# Designing a Minibinder for a Phosphopantetheinyl Transferase Family Protein

The target is a phosphopantetheinyl transferase family protein from Marvinbryantia.

Target sequence: MIYFCRKDLDSRGQKHGEQTGAARELLLAGLRLEYGIKQLPDIAADEMGKPYFPGMPQLFFNYSHCREGILCGISDAPIGVDLEPVREHKESLVRRVCHPREAALLQETEQKNPALTKIWVAKEAYLKYLGTGIRSDLRLLDMSAAVLHDEIRFGGCFLHFWRREDICMCACTEKPYSGELRQFEI

Starting binder sequence: DDLSDDELEEIFDELVDEAEELYEDGEDDDEEAADIFILSVFAKKYLDIPLKKQVEALKKAYNKEFN

Structure prediction before any mutation:
């Protein structure tokens, strides 16, 4: 299932270690709800830096955090998730991130900032699902369908999108995700 | 480098904040600010462990831009 926690912007929980700790708390809350797991299993990183459970390799998880919130996915199959606050559309970012079809579509799009951010989270969730690391060229991925739809197929996977205020979110899954975004308070 | 985990976390957070500020305040066509910003986002999401590698990657990006 996919879990979201909004962070209080007035608190000082902006350090990287505090963000990782909060993400692991959300992960444990989801593990308790879905699997009855009461203690966070040991977490290791693979060759590409993707975290996993070495003691439960059939249980997949992925999380993403920013100052505004935390997104976590737990599944019996590979999963990637990403969230970002809506970012300002800038030509330099489009040139670094976008496929030519995405760039052309963005020029015709009225709400450029959320559209670009949606493309970004789609690519990051997909790459995290694959576990290929940060060395992939984002411009080779054509996620232009994400601008118009909240459910898309890409690369044999399924991507599902949510937006809460100015936070864009994506989950990339092996099978279509039919659940709601579950919001927790931590 | 013998920094504590707390010290590394503070440096990481400062570098990420600076990268975001450079992007938001920069010119529309500032590719260097965009490169640092993209790296900071990836470091935050892919390289949670080990933190030392994340800090080194960001510092290298900043040194490249200022040298």
């Amino acid at each position: 299932m996919i879990y979201f926690c909004r962070k209080d912007l007035d608190s000082r929980g902006q350090k990287h270690g505090e963000q990782t700790g909060a993400a692991r708390e959300l992960l444990l809350a989801g593990l308790r709800l879905e699997y009855g797991i009461k203690q966070l299993p040991d977490i290791a990183a693979d060759e590409m830096g993707k975290p996993y459970f070495p003691g439960m390799p059939q249980l997949f998880f992925n999380y993403s955090h920013c100052r505004e919130g935390i997104l976590c996915g737990i599944s019996d199959a590979p999963i990637g998730v990403d969230l970002e606050p809506v970012r300002e559309h800038k030509e330099s970012l489009v040139r670094r991130v976008c496929h030519p079809r995405e760039a052309a579509l963005l020029q015709e799009t009225e709400q450029k900032n959320p559209a670009l951010t949606k493309i970004w989270v789609a690519k990051e969730a997909y790459l995290k699902y694959l576990g290929t690391g940060i060395r992939s060229d984002l411009r080779l991925l054509d996620m232009s369908a994400a601008v118009l739809h909240d459910e898309i197929r890409f690369g044999g996977c399924f991507l599902h999108f949510w937006r809460r205020e100015d936070i864009c979110m994506c989950a990339c899954t092996e099978k279509p995700y039919s659940g709601e975004l579950r919001q927790f308070e931590i | 480098d013998d920094l504590s985990d707390d010290e590394l976390e503070e440096i990481f957070d400062e570098l990420v904040d600076e990268a975001e500020e450079l992007y938001e305040d920069g010119e529309d066509d500032d590719e260097e600010a965009a490169d640092i910003f993209i790296l900071s986002v990836f470091a935050k999401k892919y390289l949670d462990i080990p933190l030392k590698k994340q800090v080194e990657a960001l510092k290298k990006a900043y040194n490249k831009e200022f040298n």

Every structure and binding outcome here comes from computation, not from experiment.

## 1. Lys45→Met

Per the model, Lys45→Met probably leaves recognition of the target about where it was. The mutation replaces a positive charge in the binder's second helix with a neutral, hydrophobic side chain. Neither version can be placed on the target reliably, so the result says little about what this position needs. The starting sequence remains the working design.

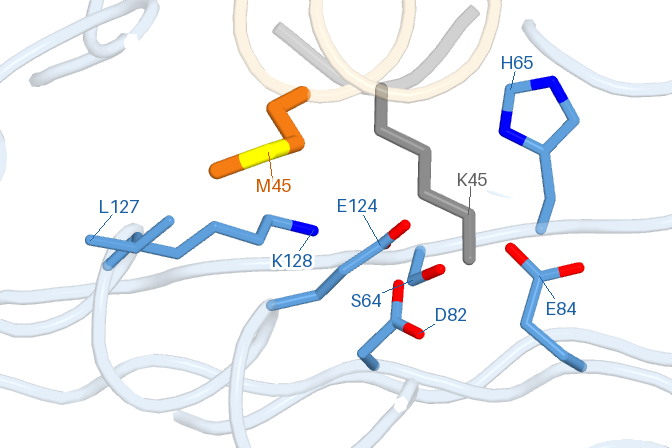
Lys45→Met near target Asp82, Glu84 and Lys128, with the old side chain in gray, the new one in orange and target residues in blue. Dashes in these pictures mark polar contacts in a single prediction; the text goes by what most predictions agree on, which may be fewer bonds.

## 2. Asp30→Leu

According to the structural model, Asp30→Leu decreases binding to the target. An acidic residue in a binder loop becomes a hydrophobic one. The binder's placement is uncertain both before and after, so no contact can explain the decline. Asp30 stays.

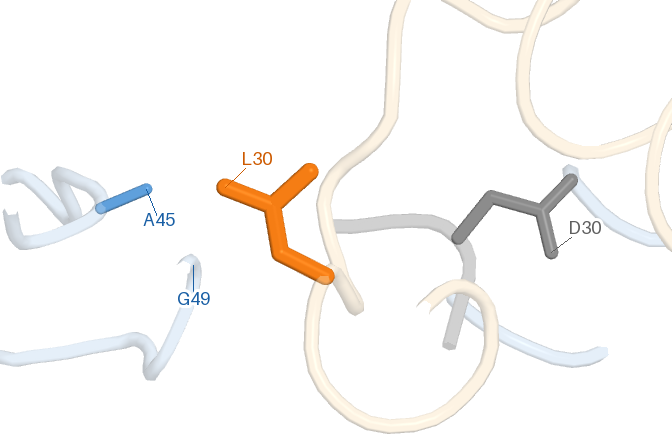
Asp30→Leu with target Ala45 and Gly49, the old binder overlaid on the new pose.

## 3. Tyr23→Phe

If the binder undergoes Tyr23→Phe, its complex with the target is predicted to form about as readily. This first-helix residue loses only its hydroxyl group. Tyr23 has no dependable placement, whereas Phe23 rests against target Lys90 and Leu93 and hydrogen-bonds to Lys90 through its own backbone. These contacts bring no clear gain, and the mutation is not kept.

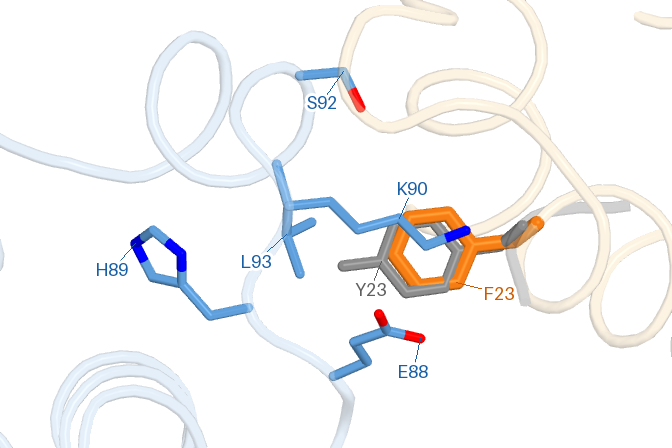
Tyr23→Phe beside target His89, Lys90 and Leu93.

## 4. Gln54→Lys

Per the model, Gln54→Lys probably enhances recognition of the target greatly. The binder goes from an uncertain placement to a defined one, in which Lys54, on its third helix, hydrogen-bonds to target His16. Lysine's long, flexible side chain may help it reach the histidine, though this bond alone need not account for so large a change. The variant becomes the working design.

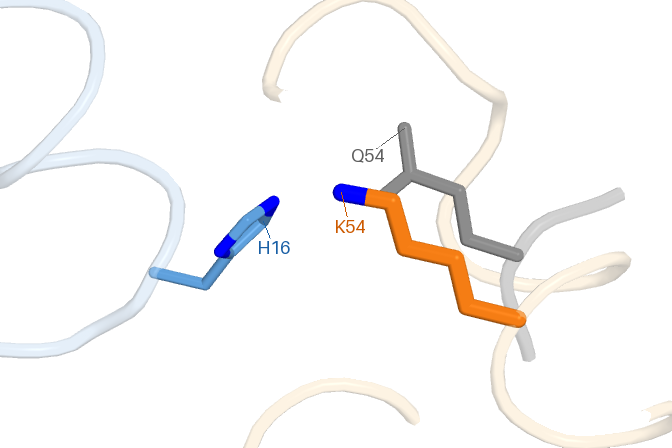
Gln54→Lys beside target His16.

## 5. Asp35→Tyr + Lys45→Glu

According to the structural model, Asp35→Tyr + Lys45→Glu sharply decreases binding to the target. Both positions lie in the binder's second helix and begin with complementary charges. Asp35 forms a salt bridge with target Arg96, while Tyr35 can only lie against it. Lys45 bridges to target Asp82 and Glu84. Glu45 instead pairs with target Lys128 and hydrogen-bonds to Ser64, but it also brings a negative charge close to Asp82.

The pose shifts. Binder Glu24 and Lys44 find new partners, while Glu9, Phe12 and Asp17 lose contacts. Broken charge pairing is a likely cause of the decline, although the two mutations cannot be judged separately. Both are discarded.

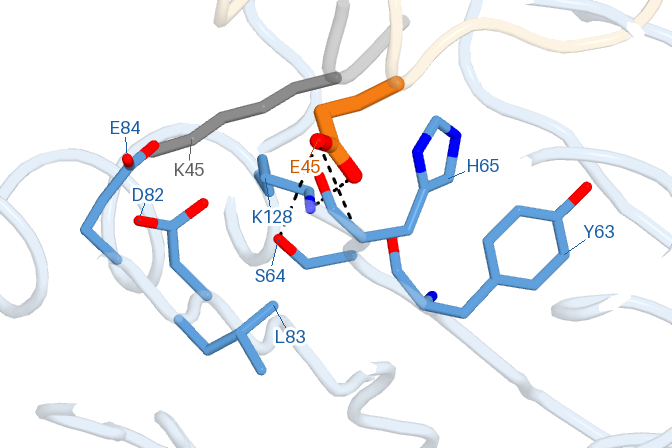
Lys45→Glu among target Ser64, Asp82, Glu84 and Lys128.

## 6. Asp13→Ile + Val41→Leu

If the binder undergoes Asp13→Ile + Val41→Leu, its complex is expected to form less readily. In the first helix, Ile13 touches target Lys15, where Asp13 had no consistent partner. In the second, Leu41 keeps valine's contact with target Trp120 and also reaches Glu84.

Binder Glu9 and Ile49 gain contacts too, but Phe37 loses its contact with target Trp120 and Asp17 its salt bridge to target Arg67. The larger leucine may disturb the fit around the tryptophan, though Ile13 could equally be responsible. Neither mutation is kept.

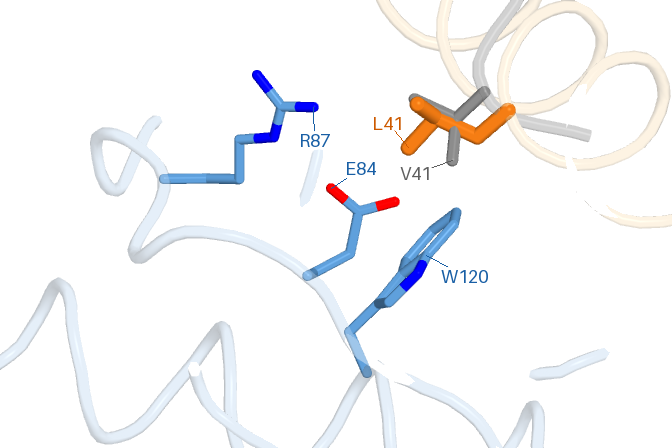
Val41→Leu near target Glu84, Arg87 and Trp120.

## 7. Ile49→Met

Per the model, Ile49→Met probably impairs recognition of the target. A branched side chain in the loop after the binder's second helix becomes a linear, more flexible one. Neither touches the target consistently, so the contacts leave the result unexplained. The working design retains Ile49.

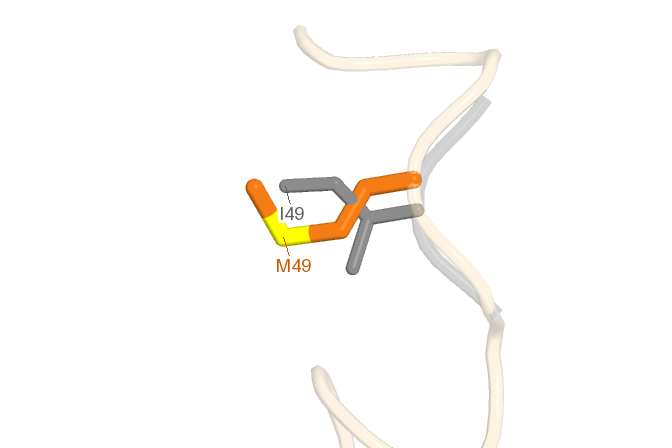
Ile49→Met, with no target residue near enough to be drawn.

## 8. Lys44→Ser

According to the structural model, Lys44→Ser increases binding to the target. Lys44, in the binder's second helix, holds a positive charge close to target Arg87. Serine is small and neutral, and its backbone hydrogen-bonds to target His65. Relief of charge repulsion is a plausible reason for the gain. Ser44 joins Lys54 in the working design.

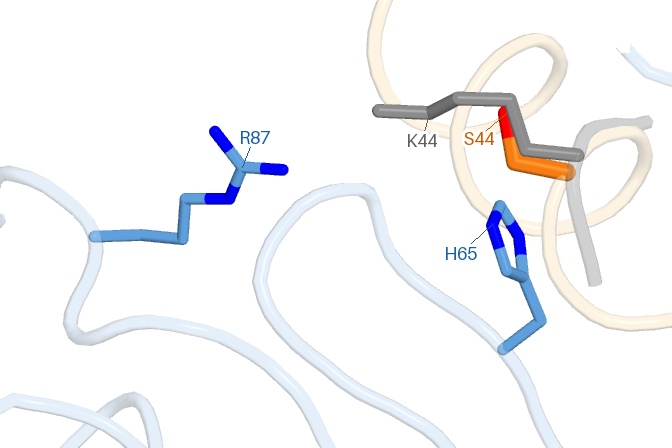
Lys44→Ser near target His65 and Arg87.

## 9. Leu47→Phe + Ile49→Met

If the binder undergoes Leu47→Phe + Ile49→Met, its complex is predicted to form less readily. Leu47 nestles against target Gln19, Thr20, Tyr63 and His65. Phe47 keeps Thr20 and Tyr63 and adds Pro51, but gives up Gln19 and His65. Met49 loses isoleucine's glancing contact with target Gly49.

The rest of this binder loop also loosens: Tyr46 parts from target Ile134, and Asp48 from target Tyr63, although binder Lys45 gains a hydrogen bond to the backbone of target Leu83. The rigid ring may fit poorly, but Met49 was unfavorable alone in variant 7, so Phe47 cannot be singled out. The working design is unchanged.

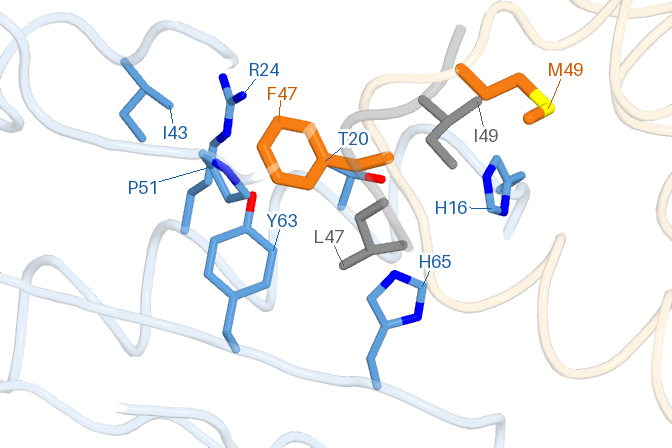
Leu47→Phe + Ile49→Met with target Thr20, Pro51, Tyr63 and His65.

## 10. Glu9→Gln

Per the model, Glu9→Gln probably leaves recognition of the target intact. Both first-helix side chains lie against target Lys15 and His16 and hydrogen-bond to the backbone of Gly17. Glutamine adds a bond to the His16 backbone without evident benefit. The position seems to need no negative charge, since an amide of similar size serves as well. Glu9 is retained.

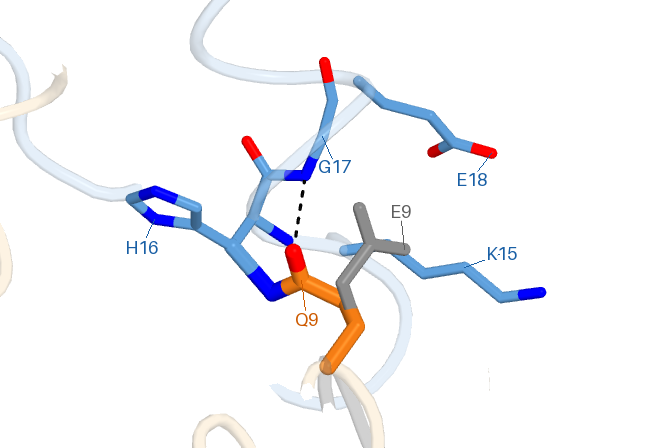
Glu9→Gln beside target Lys15, His16 and Gly17.

## 11. Asp25→Ser

According to the structural model, Asp25→Ser leaves binding essentially unaffected. Either residue, late in the binder's first helix, only grazes target Lys90, which suggests the charge contributes little here. The mutation is not carried forward.

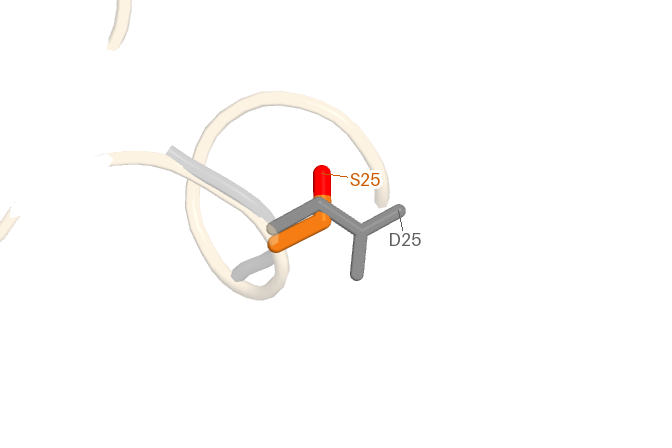
Asp25→Ser, with no target residue within drawing distance.

## 12. Glu20→Phe

If the binder undergoes Glu20→Phe, its complex is expected to form about as readily. Glu20, in the first helix, makes salt bridges with target Arg67 and Arg87. Phe20 gives these up and lies against Arg67. Aromatic rings can interact favorably with arginine, which may offset the lost charge pairing. The working design keeps Glu20.

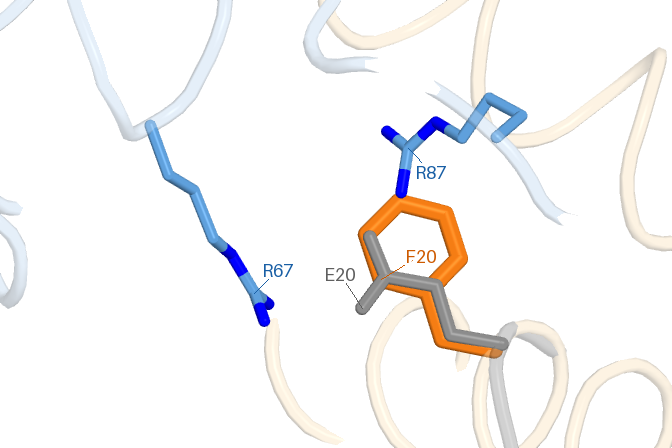
Glu20→Phe near target Arg67 and Arg87.

## 13. Val16→Gly + Ile38→Gln

Per the model, Val16→Gly + Ile38→Gln probably impairs recognition of the target severely. Val16 only brushes target Arg67, whereas Ile38 sits against target Leu93, Arg96 and Trp120. The variant can no longer be docked reliably.

Glutamine puts a polar amide against a largely hydrophobic patch, and glycine tends to destabilize helices, here the binder's first. Either effect could explain the loss, and both mutations are dropped.

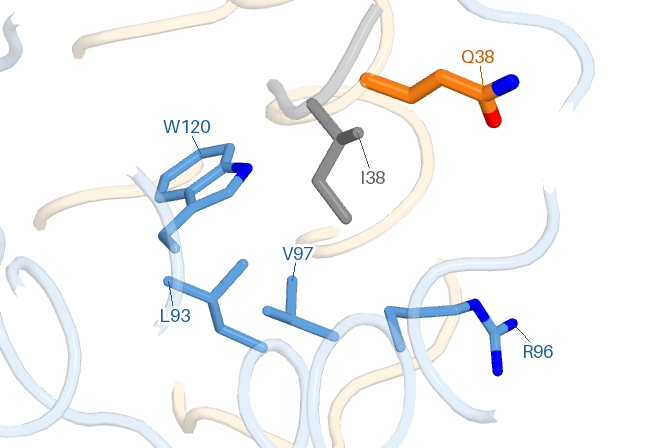
Ile38→Gln with target Leu93, Arg96, Val97 and Trp120, the variant overlaid on the earlier design's pose.

## 14. Phe42→Glu + Ile49→Met

According to the structural model, Phe42→Glu + Ile49→Met increases binding to the target. Like phenylalanine, Glu42 in the second helix lies against target Glu124 and Ile134. It also hydrogen-bonds to the backbone of Arg135, at the cost of a like charge near Glu124. Met49 now rests against target Gly49 and Ile134, where isoleucine only skimmed Gly49.

Elsewhere, binder Asp13, Tyr23 and Glu31 gain contacts with target His16, Lys90 and Arg95, respectively. Binder Glu9, Asp17 and Tyr23 lose contacts with target Lys15, Arg67 and Glu88.

Met49 appeared in the weaker variants 7 and 9, so its value may depend on its neighbors, or Glu42 may outweigh it. Glu42 is never tested alone. Both enter the working design.

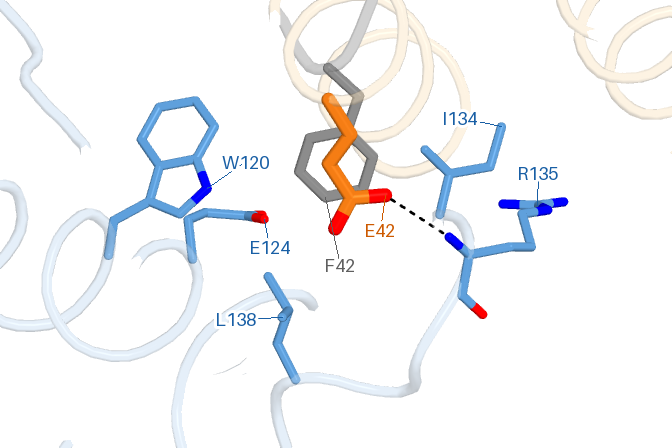
Phe42→Glu among target Trp120, Glu124, Ile134 and Arg135.

## 15. Glu20→Tyr + Tyr23→Asp

If the binder undergoes Glu20→Tyr + Tyr23→Asp, its complex is predicted to form far less readily. Tyr20 touches target Arg87 but cannot make glutamate's salt bridges to it and Arg67. Tyr23 lies against target Lys90 and Leu93 and hydrogen-bonds to His89 and Lys90. Asp23 keeps only the bond from its own backbone to Lys90.

Binder Gly26, Glu31 and Tyr46 also lose contacts, with target Lys90, Arg96 and Gly133. Since a ring at position 20 was tolerated in variant 12, losing the ring at 23 is a reasonable suspect, but this pair cannot establish that. Neither mutation is kept.

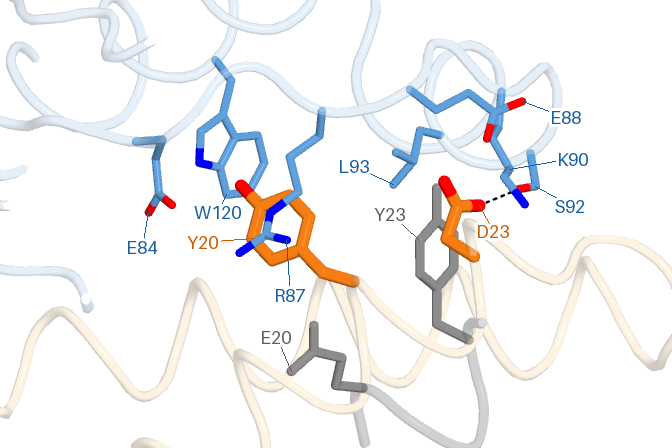
Glu20→Tyr + Tyr23→Asp near target Arg87, Lys90 and Leu93.

## 16. Tyr23→Asp

Per the model, Tyr23→Asp alone probably impairs recognition of the target, though less than the preceding pair. Asp23 keeps its backbone hydrogen bond to target Lys90 and gains a salt bridge with it, but the ring's packing against Lys90 and Leu93 and the bond to His89 disappear. Binder Ile38 gains contact with target Trp120, while Glu20 loses its bridge to target Arg87 and Glu24 its backbone bond to Lys90.

A new charge pair apparently cannot replace the aromatic ring. The steeper decline in variant 15 also suggests that Tyr20 adds a cost when Asp23 is present. Tyr23 stays.

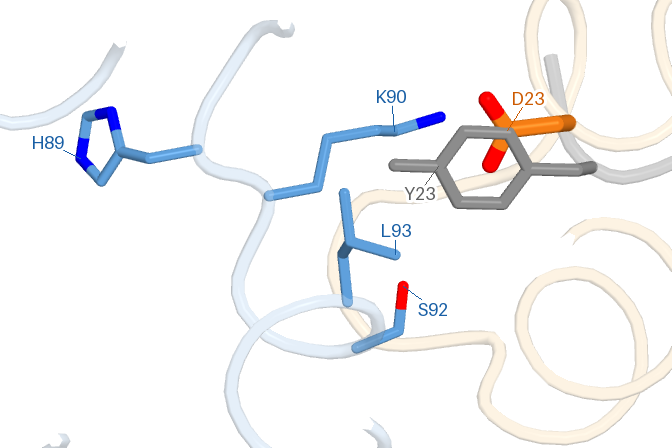
Tyr23→Asp beside target His89, Lys90, Ser92 and Leu93.

## What the target wants from a binder

The best design is variant 14, carrying Phe42→Glu + Lys44→Ser + Ile49→Met + Gln54→Lys. It has a confidently modelled interface and is predicted to bind far better than the starting sequence.

Final binder sequence: DDLSDDELEEIFDELVDEAEELYEDGEDDDEEAADIFILSVEASKYLDMPLKKKVEALKKAYNKEFN

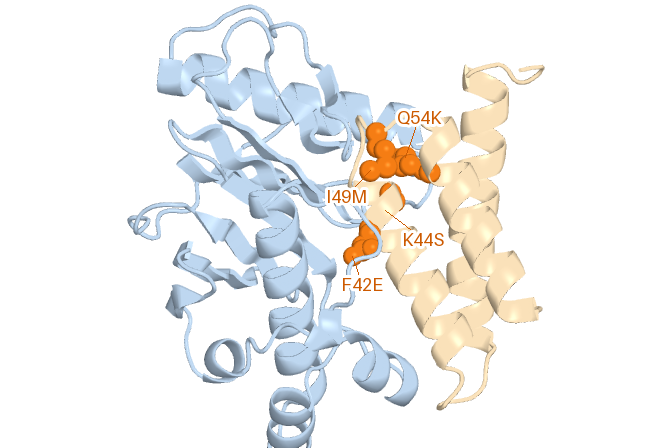
The final complex, with the target in pale blue, the binder in pale orange and side chains that differ from the start as orange spheres.

The predictions favor hydrophobic side chains at binder Phe37, Ile38 and Val41, covering the target patch formed by Leu93, Val97 and Trp120. Beside them, position 23 appears to need an aromatic ring against target Lys90 and Leu93. The binder loop from Tyr46 to Met49 extends the interface, with Leu47 and Asp48 on target Tyr63, and Tyr46 and Met49 on target Ile134.

Around this packing, the predictions favor matched charges and hydrogen bonds. Binder Glu31, Asp35 and Asp48 pair with target Arg95, Arg96 and Arg24, and binder Lys45 with target Asp82 and Glu84. Lys54, which reaches target His16, gives the largest predicted gain from a single mutation. A small neutral residue suits position 44, and Glu42 is favored in combination with Met49. Positions 9, 20 and 25 each tolerate losing their negative charge.

The clearest features to avoid are a positive charge at 44, near target Arg87, and aspartate in place of the ring at 23. On the weaker evidence of paired mutations, the predictions also disfavor a polar residue at 38, glycine at 16, bulkier side chains at 41 or 47, and disrupting the salt bridges at 35 and 45.